Client: The target is a bacterial RNA pyrophosphohydrolase: MELLNKIIHKNISDINGNPSKRRTARGIIVNGSEILLMYTKFYNDYSFPGGGVNKEEDLKTALKRELYEEIGASKIEILKEYGMLEEYRPTSDPEYDFAYMESYFFVCQVEKELGTPNLEDYEIAHGMKPVWIDINKAIAHNKAVIDNKEESMGLSIRRETFVLEHIRDHLIKK

The starting design is a 66-residue minibinder: MSETAKTAKALLKKHGFSSSDENIAKLERLMIANEATARFTSGLLKYAKINGESDIEKVEQNHEGR

The two are predicted to dock like this:
């Protein structure tokens, strides 16, 4: 899968250290200028539906599992690979110097009538929900969170906003 | 005890978590690694407690899982 960007978060001085490693698989689900994203109240951001790839689980299996859980999709068609991102993130785990994350993005199509999400308890507590939103509005919202340095801002918003802009420019006309 | 550790201890007590030496150290490390304010950290603990979570390591894992 093509590397779209590499993000080195602040306070990562030596990328040759000992990383914890994580892979994620995320879905790009568009309809015209609208995109299906997750809004999370605690972070006040829009993110792509998807999540962590389990040990010995392949990317497409993880993606379908996460989409079923997060947006209630049960008829998922993976149309193509879009791209991937590398991230170097801080970690509080004393065993590791940083967290290394690979995020893999796939263009997907899902059924029009989605089922009920089956979110994890912490996701519900954080106020996460699936939302159809105009891609330009989602980009503008996330950029405002970043520009205002909102105290609630998570680390993933930079990756998600980069990918949203990339999609706007390369996958969605206008 | 560092100022960050004192803050961690106060937040654990405020939100009904055990303020053991182990929990203080875990929360302090989380705050340092993420440059987290007391307010942001209080939010993490508040939402974890609403969900019935009592394990600081799980709070960290859920935050890092994004």
């Amino acid at each position: 899968m093509e590397l779209l960007n590499k993000i080195i978060h602040k306070n990562i001085s030596d990328i040759n250290g000992n990383p914890s490693k994580r892979r994620t698989a995320r879905g790009i689900i568009v309809n015209g200028s609208e995109i299906l994203l997750m809004y999370t109240k605690f972070y006040n951001d829009y993110s792509f539906p998807g999540g962590g790839v389990n040990k010995e689980e392949d990317l497409k299996t993880a993606l379908k599992r996460e989409l079923y859980e997060e947006i209630g999709a049960s008829k998922i068609e993976i149309l193509k690979e879009y791209g991937m991102l590398e991230e170097y993130r801080p970690t509080s785990d004393p065993e590791y110097d940083f967290a290394y994350m690979e995020s893999y993005f796939f263009v997907c199509q899902v059924e029009k009538e989605l089922g009920t999400p089956n979110l994890e308890d912490y996701e519900i507590a954080h106020g996460m929900k699936p939302v159809w939103i105009d891609i330009n509005k989602a980009i503008a919202h996330n950029k405002a969170v970043i520009d205002n340095k909102e105290e609630s801002m998570g680390l993933s918003i930079r990756r998600e906003t980069f990918v949203l802009e990339h999609i706007r420019d390369h996958l969605i006309k206008k | 005890m560092s100022e960050t550790a004192k803050t961690a201890k106060a937040l654990l007590k405020k939100h009904g978590f055990s303020s053991s030496d182990e929990n203080i150290a875990k929360l302090e490390r989380l705050m340092i690694a993420n440059e987290a304010t007391a307010r942001f950290t209080s939010g993490l603990l508040k939402y974890a407690k609403i969900n019935g979570e009592s394990d600081i390591e799980k709070v960290e894992q859920n935050h890092e899982g994004r």

How does it sit?

Consultant: All structures and binding outcomes here are computed, not measured. The binder's second helix lies against the target loop around S92, and its third runs past target E151, F42 and D121. The fourth helix and tail reach target Y43, D45 and R89. Each candidate makes one swap in the template, meaning the best design so far.

Client: The binder's terminal R66 touches target Y43, forms a salt bridge with D45, and hydrogen-bonds through its backbone to R89 and R159. If the template acquires R66Y, which way would binding move?

Consultant: Downward, the prediction says. Tyrosine has no reliable placement, but being neutral it cannot keep the salt bridge, a likely cost.

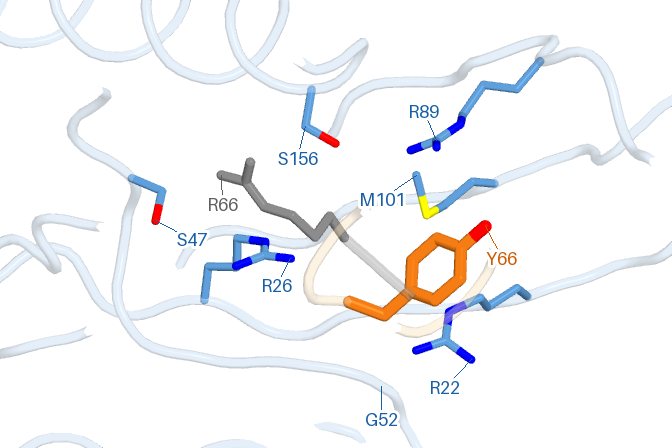
R66Y, with the old side chain gray, the new one orange, and target residues including R22, R89 and S156 blue. Each close-up shows one of several predicted models, with close polar atoms joined by dashes; the text counts only contacts that most of the models share.

Client: Should I expect R66V, at that same site, to leave binding intact or change it?

Consultant: Expect a change for the worse. Its contacts are uncertain, though valine has neither the reach nor the charge to pair with target D45.

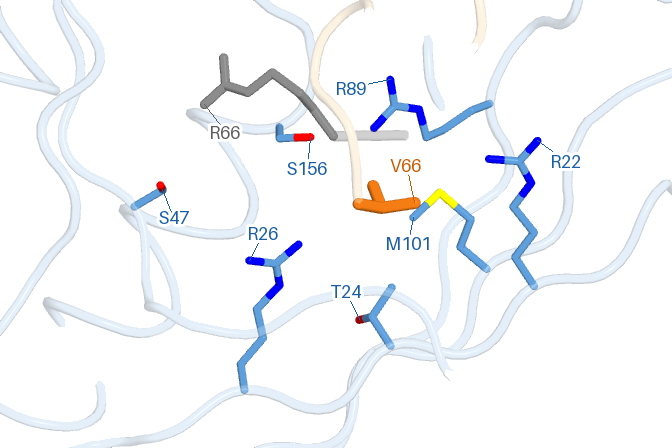
R66V among target residues including R22, R26 and R89.

Client: Binder R29, in the second helix, rests against target S92 and P94. How would you classify the effect of R29D?

Consultant: Predicted binding is decreased. No dependable pose emerges; aspartate may be too short to reach that loop, and it also reverses the charge.

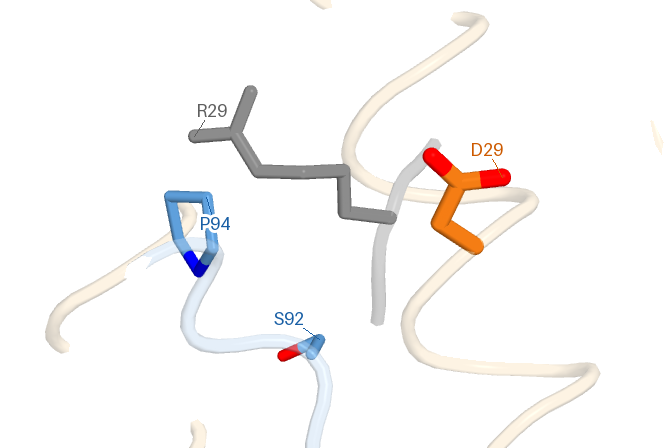
R29D beside target S92 and P94.

Client: Binder F40, in the third helix, nestles among target F42, Y43, E151 and S152. Describe how F40Y binds compared with the template.

Consultant: More weakly, as modelled. The new ring's position is unclear, but its hydroxyl may be hard to accommodate in so enclosed a site.

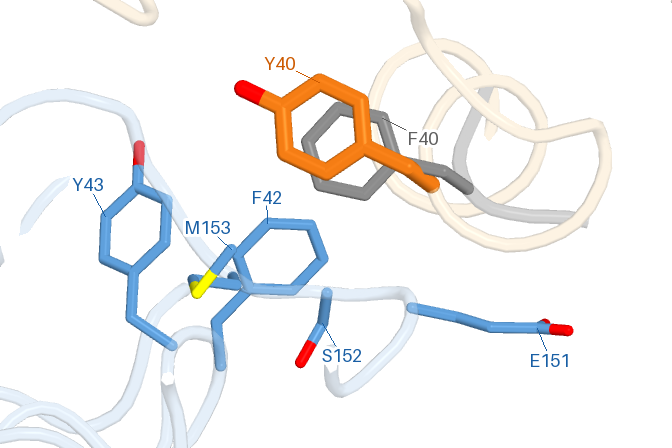
F40Y with target F42, Y43, E151, S152 and M153.

Client: Next door, binder R39 forms a salt bridge with target E151. Explain what R39K does.

Consultant: It leaves predicted binding about unchanged. Lysine keeps both the contact and the bridge, so either positive side chain seems to serve. The template retains R39.

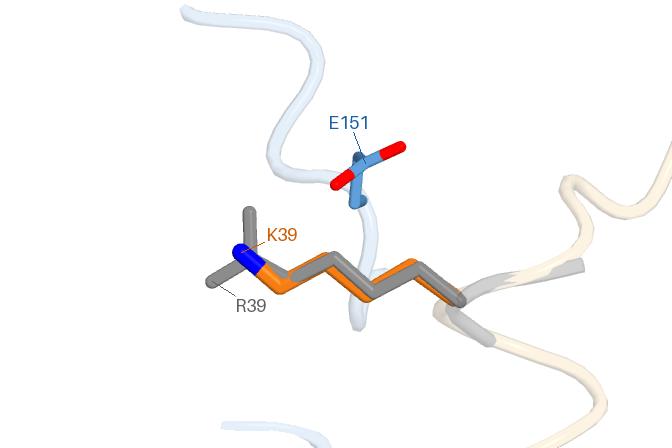
R39K beside target E151.

Client: Binder E35, in a loop, makes a salt bridge to target K10 and a hydrogen bond to N11. Where would binding go with E35D?

Consultant: Probably nowhere; the prediction stays flat. The shorter aspartate only grazes those residues, suggesting these bonds add little overall. E35 stays.

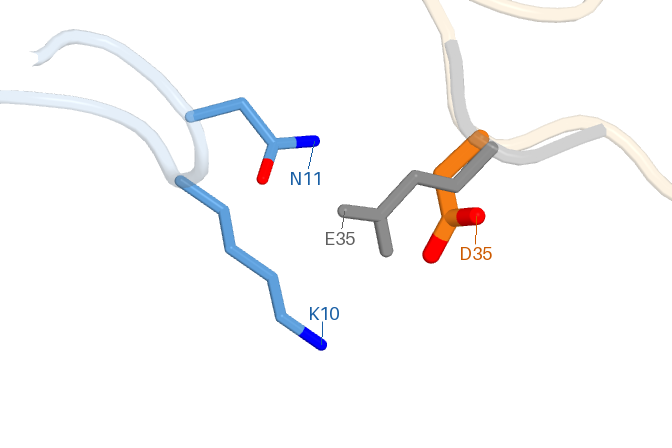
E35D near target K10 and N11.

Client: Back at binder R29, against target S92 and P94, should I expect R29S to preserve binding or change it?

Consultant: The predicted change is for the worse. Serine cannot be placed with confidence. Since it adds no negative charge, losing arginine's length or positive charge could explain both this and R29D.

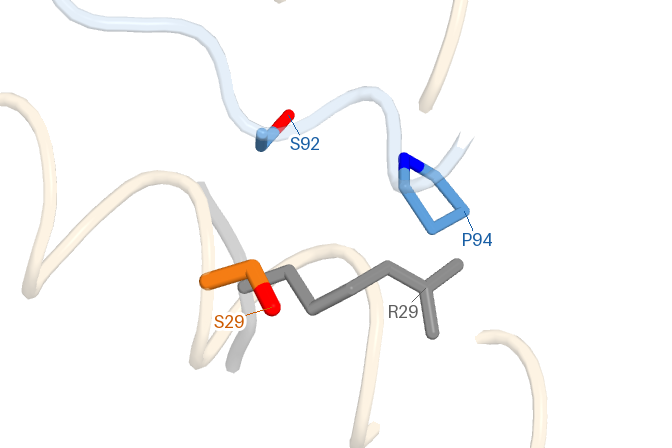
R29S alongside target S92 and P94.

Client: Classify R29W, facing the same loop: is binding increased, decreased or unchanged?

Consultant: Decreased, by prediction, again with unresolved contacts. Acidic, small and bulky replacements all fall short, so the site seems to prefer a long, flexible, positive side chain.

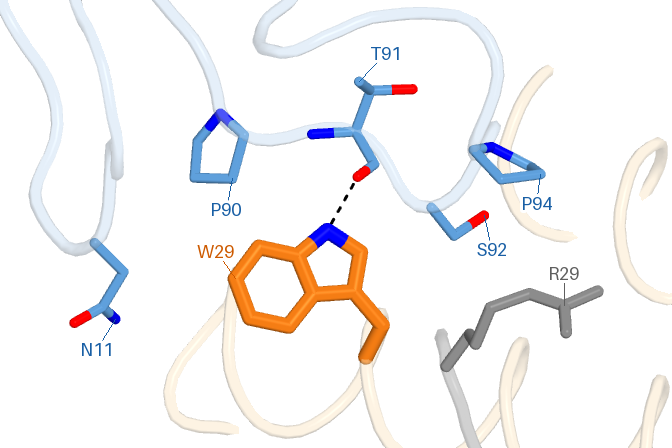
R29W with target N11, P90, T91, S92 and P94.

Client: Binder N51, in the third helix, lies against target D121. How does the N51A candidate compare with the template?

Consultant: It is predicted to bind far more tightly. Alanine touches both target D121 and Y122, while binder E64 gains a hydrogen bond to target S92. A small, helix-friendly residue may let the binder settle closer without burying a polar amide. This becomes the template.

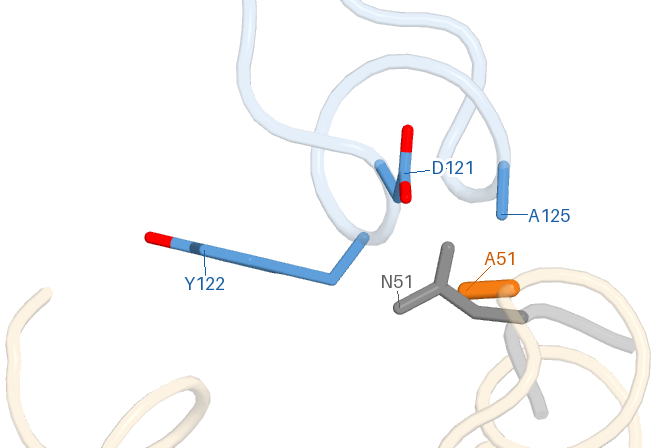
N51A beside target D121, Y122 and A125.

Client: Binder E64, in the fourth helix, now touches target T91 and hydrogen-bonds to T91 and S92. What does E64T do?

Consultant: It leaves computed binding much the same. Threonine gives up those contacts, but its backbone bonds to target R89, and binder E60 bonds to the backbone of target S92. These gains may offset the losses. The template keeps E64.

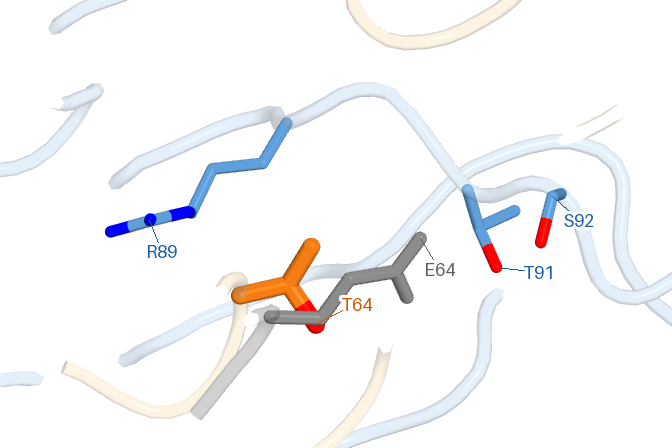
E64T with target R89, T91 and S92.

Client: Binder I56, also in the fourth helix, has no lasting contact with the target. Which direction would I56L take binding?

Consultant: Most likely neither; predicted binding holds level. Leucine makes no steady contact either, as suits a mild swap away from the interface. I56 remains.

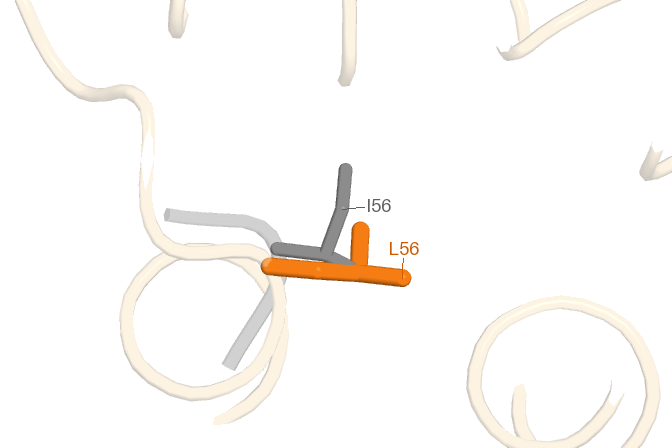
I56L, with no target residue close enough to draw.

Client: Binder Y47, in the third helix, leans on target F42, A125 and H126. Should I expect Y47L to leave binding intact or change it?

Consultant: Expect a change for the better. Leucine meets the same residues, and binder A33 gains contact with target P90. A smaller nonpolar side chain may fit this largely hydrophobic patch more comfortably. Y47L joins N51A in the template.

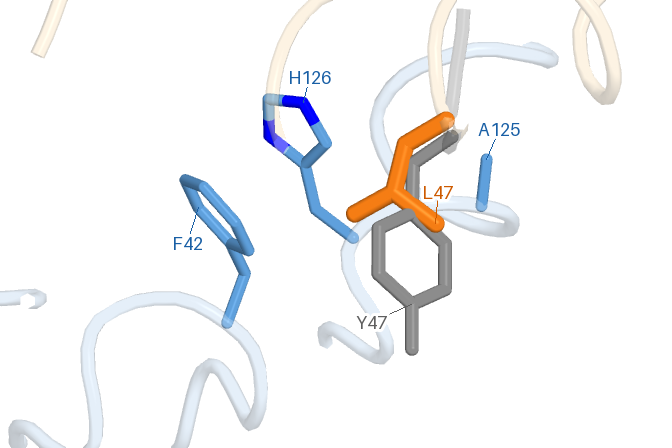
Y47L against target F42, A125 and H126.

Client: Binder R66 still touches target Y43, pairs with D45 and bonds through its backbone to R89. How would you classify R66D?

Consultant: Predicted binding is greatly decreased, with no trustworthy pose. Aspartate probably replaces attraction to target D45 with repulsion. Like tyrosine and valine, it removes the positive charge this site appears to need.

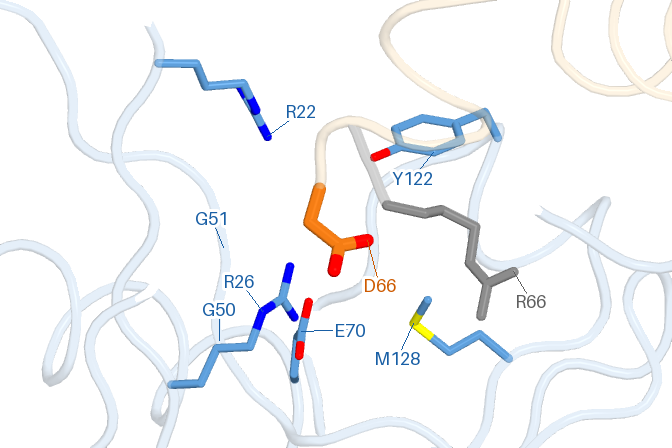
R66D laid onto the template's pose, with target residues including R22, R26 and E70.

Client: Binder F40 remains among target F42, Y43, E151 and S152. Describe how F40L compares.

Consultant: It binds more weakly in the prediction. Leucine reaches only target F42. Binder A33 also loses target P90, and binder R66 loses its backbone bond to target R89. Together with F40Y, this suggests a site fitted to a plain aromatic ring.

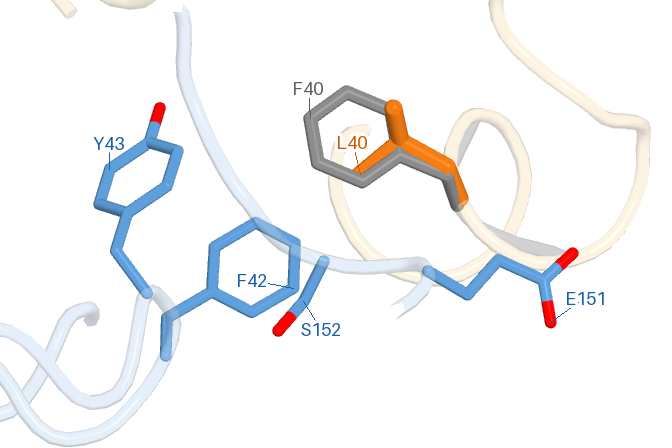
F40L amid target F42, Y43, E151 and S152.

Client: Binder L30, in the second helix, only brushes target S92. Explain what L30F does.

Consultant: It greatly enhances predicted binding. Phenylalanine rests against target S92, and binder E64 gains contact with that serine and a backbone bond to target R89. Meanwhile, binder R29 stops pressing on target S92, and binder A33 eases off target P90 and T91. The ring may fill a gap and reseat the binder along this loop. The template takes on L30F.

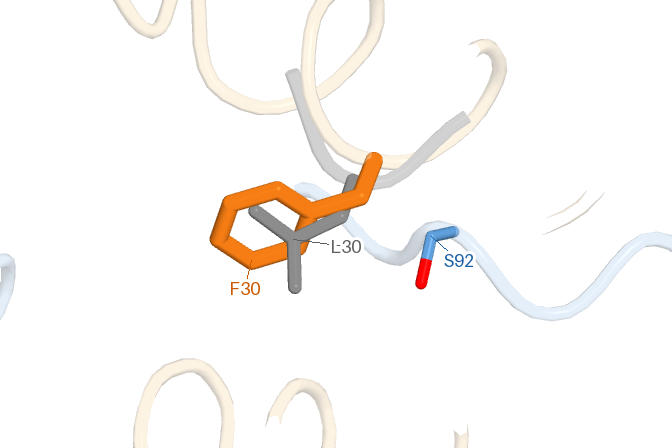
L30F next to target S92.

Client: With binder F30 now against target S92, which way would F30D move binding?

Consultant: Sharply downward, by prediction. Its placement is uncertain, but trading a broad ring for a small charged group probably removes the packing and costs energy to shed water. F30 stays.

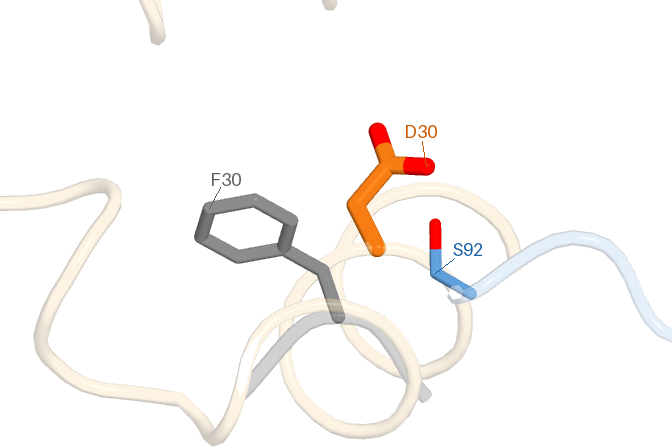
F30D laid onto the template's pose, near target S92.

Client: Binder G65, ending the fourth helix, hydrogen-bonds through its backbone to target R22. Would G65F leave binding intact or change it?

Consultant: Expect it to stay roughly intact. The ring lies against target R22 in place of the hydrogen bond, perhaps an even trade. The template keeps glycine.

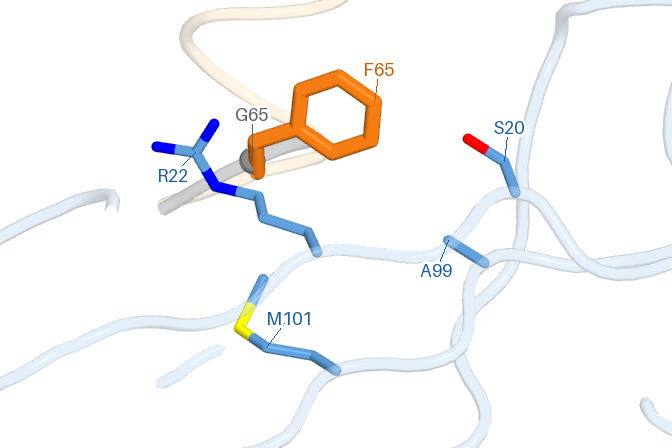
G65F with target S20, R22, A99 and M101.

Client: Binder A33, in the second helix, now just skims target P90, T91 and S92. Classify the effect of A33L.

Consultant: Computed binding is greatly decreased. Leucine's contacts cannot be read reliably, so crowding against the loop is only a plausible explanation. A light contact need not mean spare room.

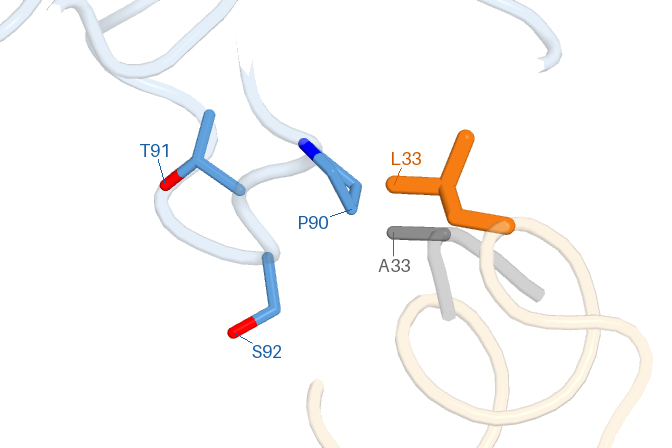
A33L laid onto the template's pose, beside target P90, T91 and S92.

Client: Which design ranks best overall?

Consultant: The one carrying L30F, Y47L and N51A, predicted to bind far better than the start, with a confidently modelled interface: MSETAKTAKALLKKHGFSSSDENIAKLERFMIANEATARFTSGLLKLAKIAGESDIEKVEQNHEGR

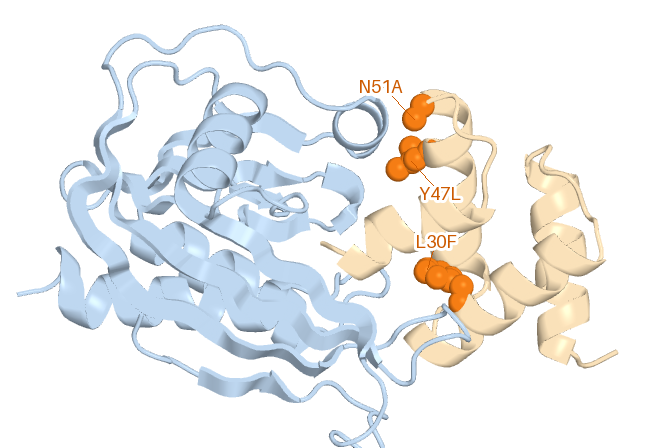
The whole final complex, with the target pale blue, the binder pale orange, and side chains that differ from the start as orange spheres.

Client: What does this target want from a binder?

Consultant: The predictions favor nonpolar side chains sized to each site. On the binder's third helix, that means phenylalanine at 40 against target F42 and Y43, leucine at 47 against target F42, A125 and H126, and alanine at 51 beside target D121 and Y122. Facing the target's S92 loop, they favor arginine at binder position 29, phenylalanine at 30 and a small residue at 33. Arginine at 66 supplies a positive partner for target D45.

Binder positions 35, 39, 56, 64 and 65 tolerate the swaps considered, though none brings a gain. The predictions argue against replacing the arginines at 29 or 66, putting an acid at 30, enlarging 33, or giving position 40 a hydroxyl or a smaller side chain.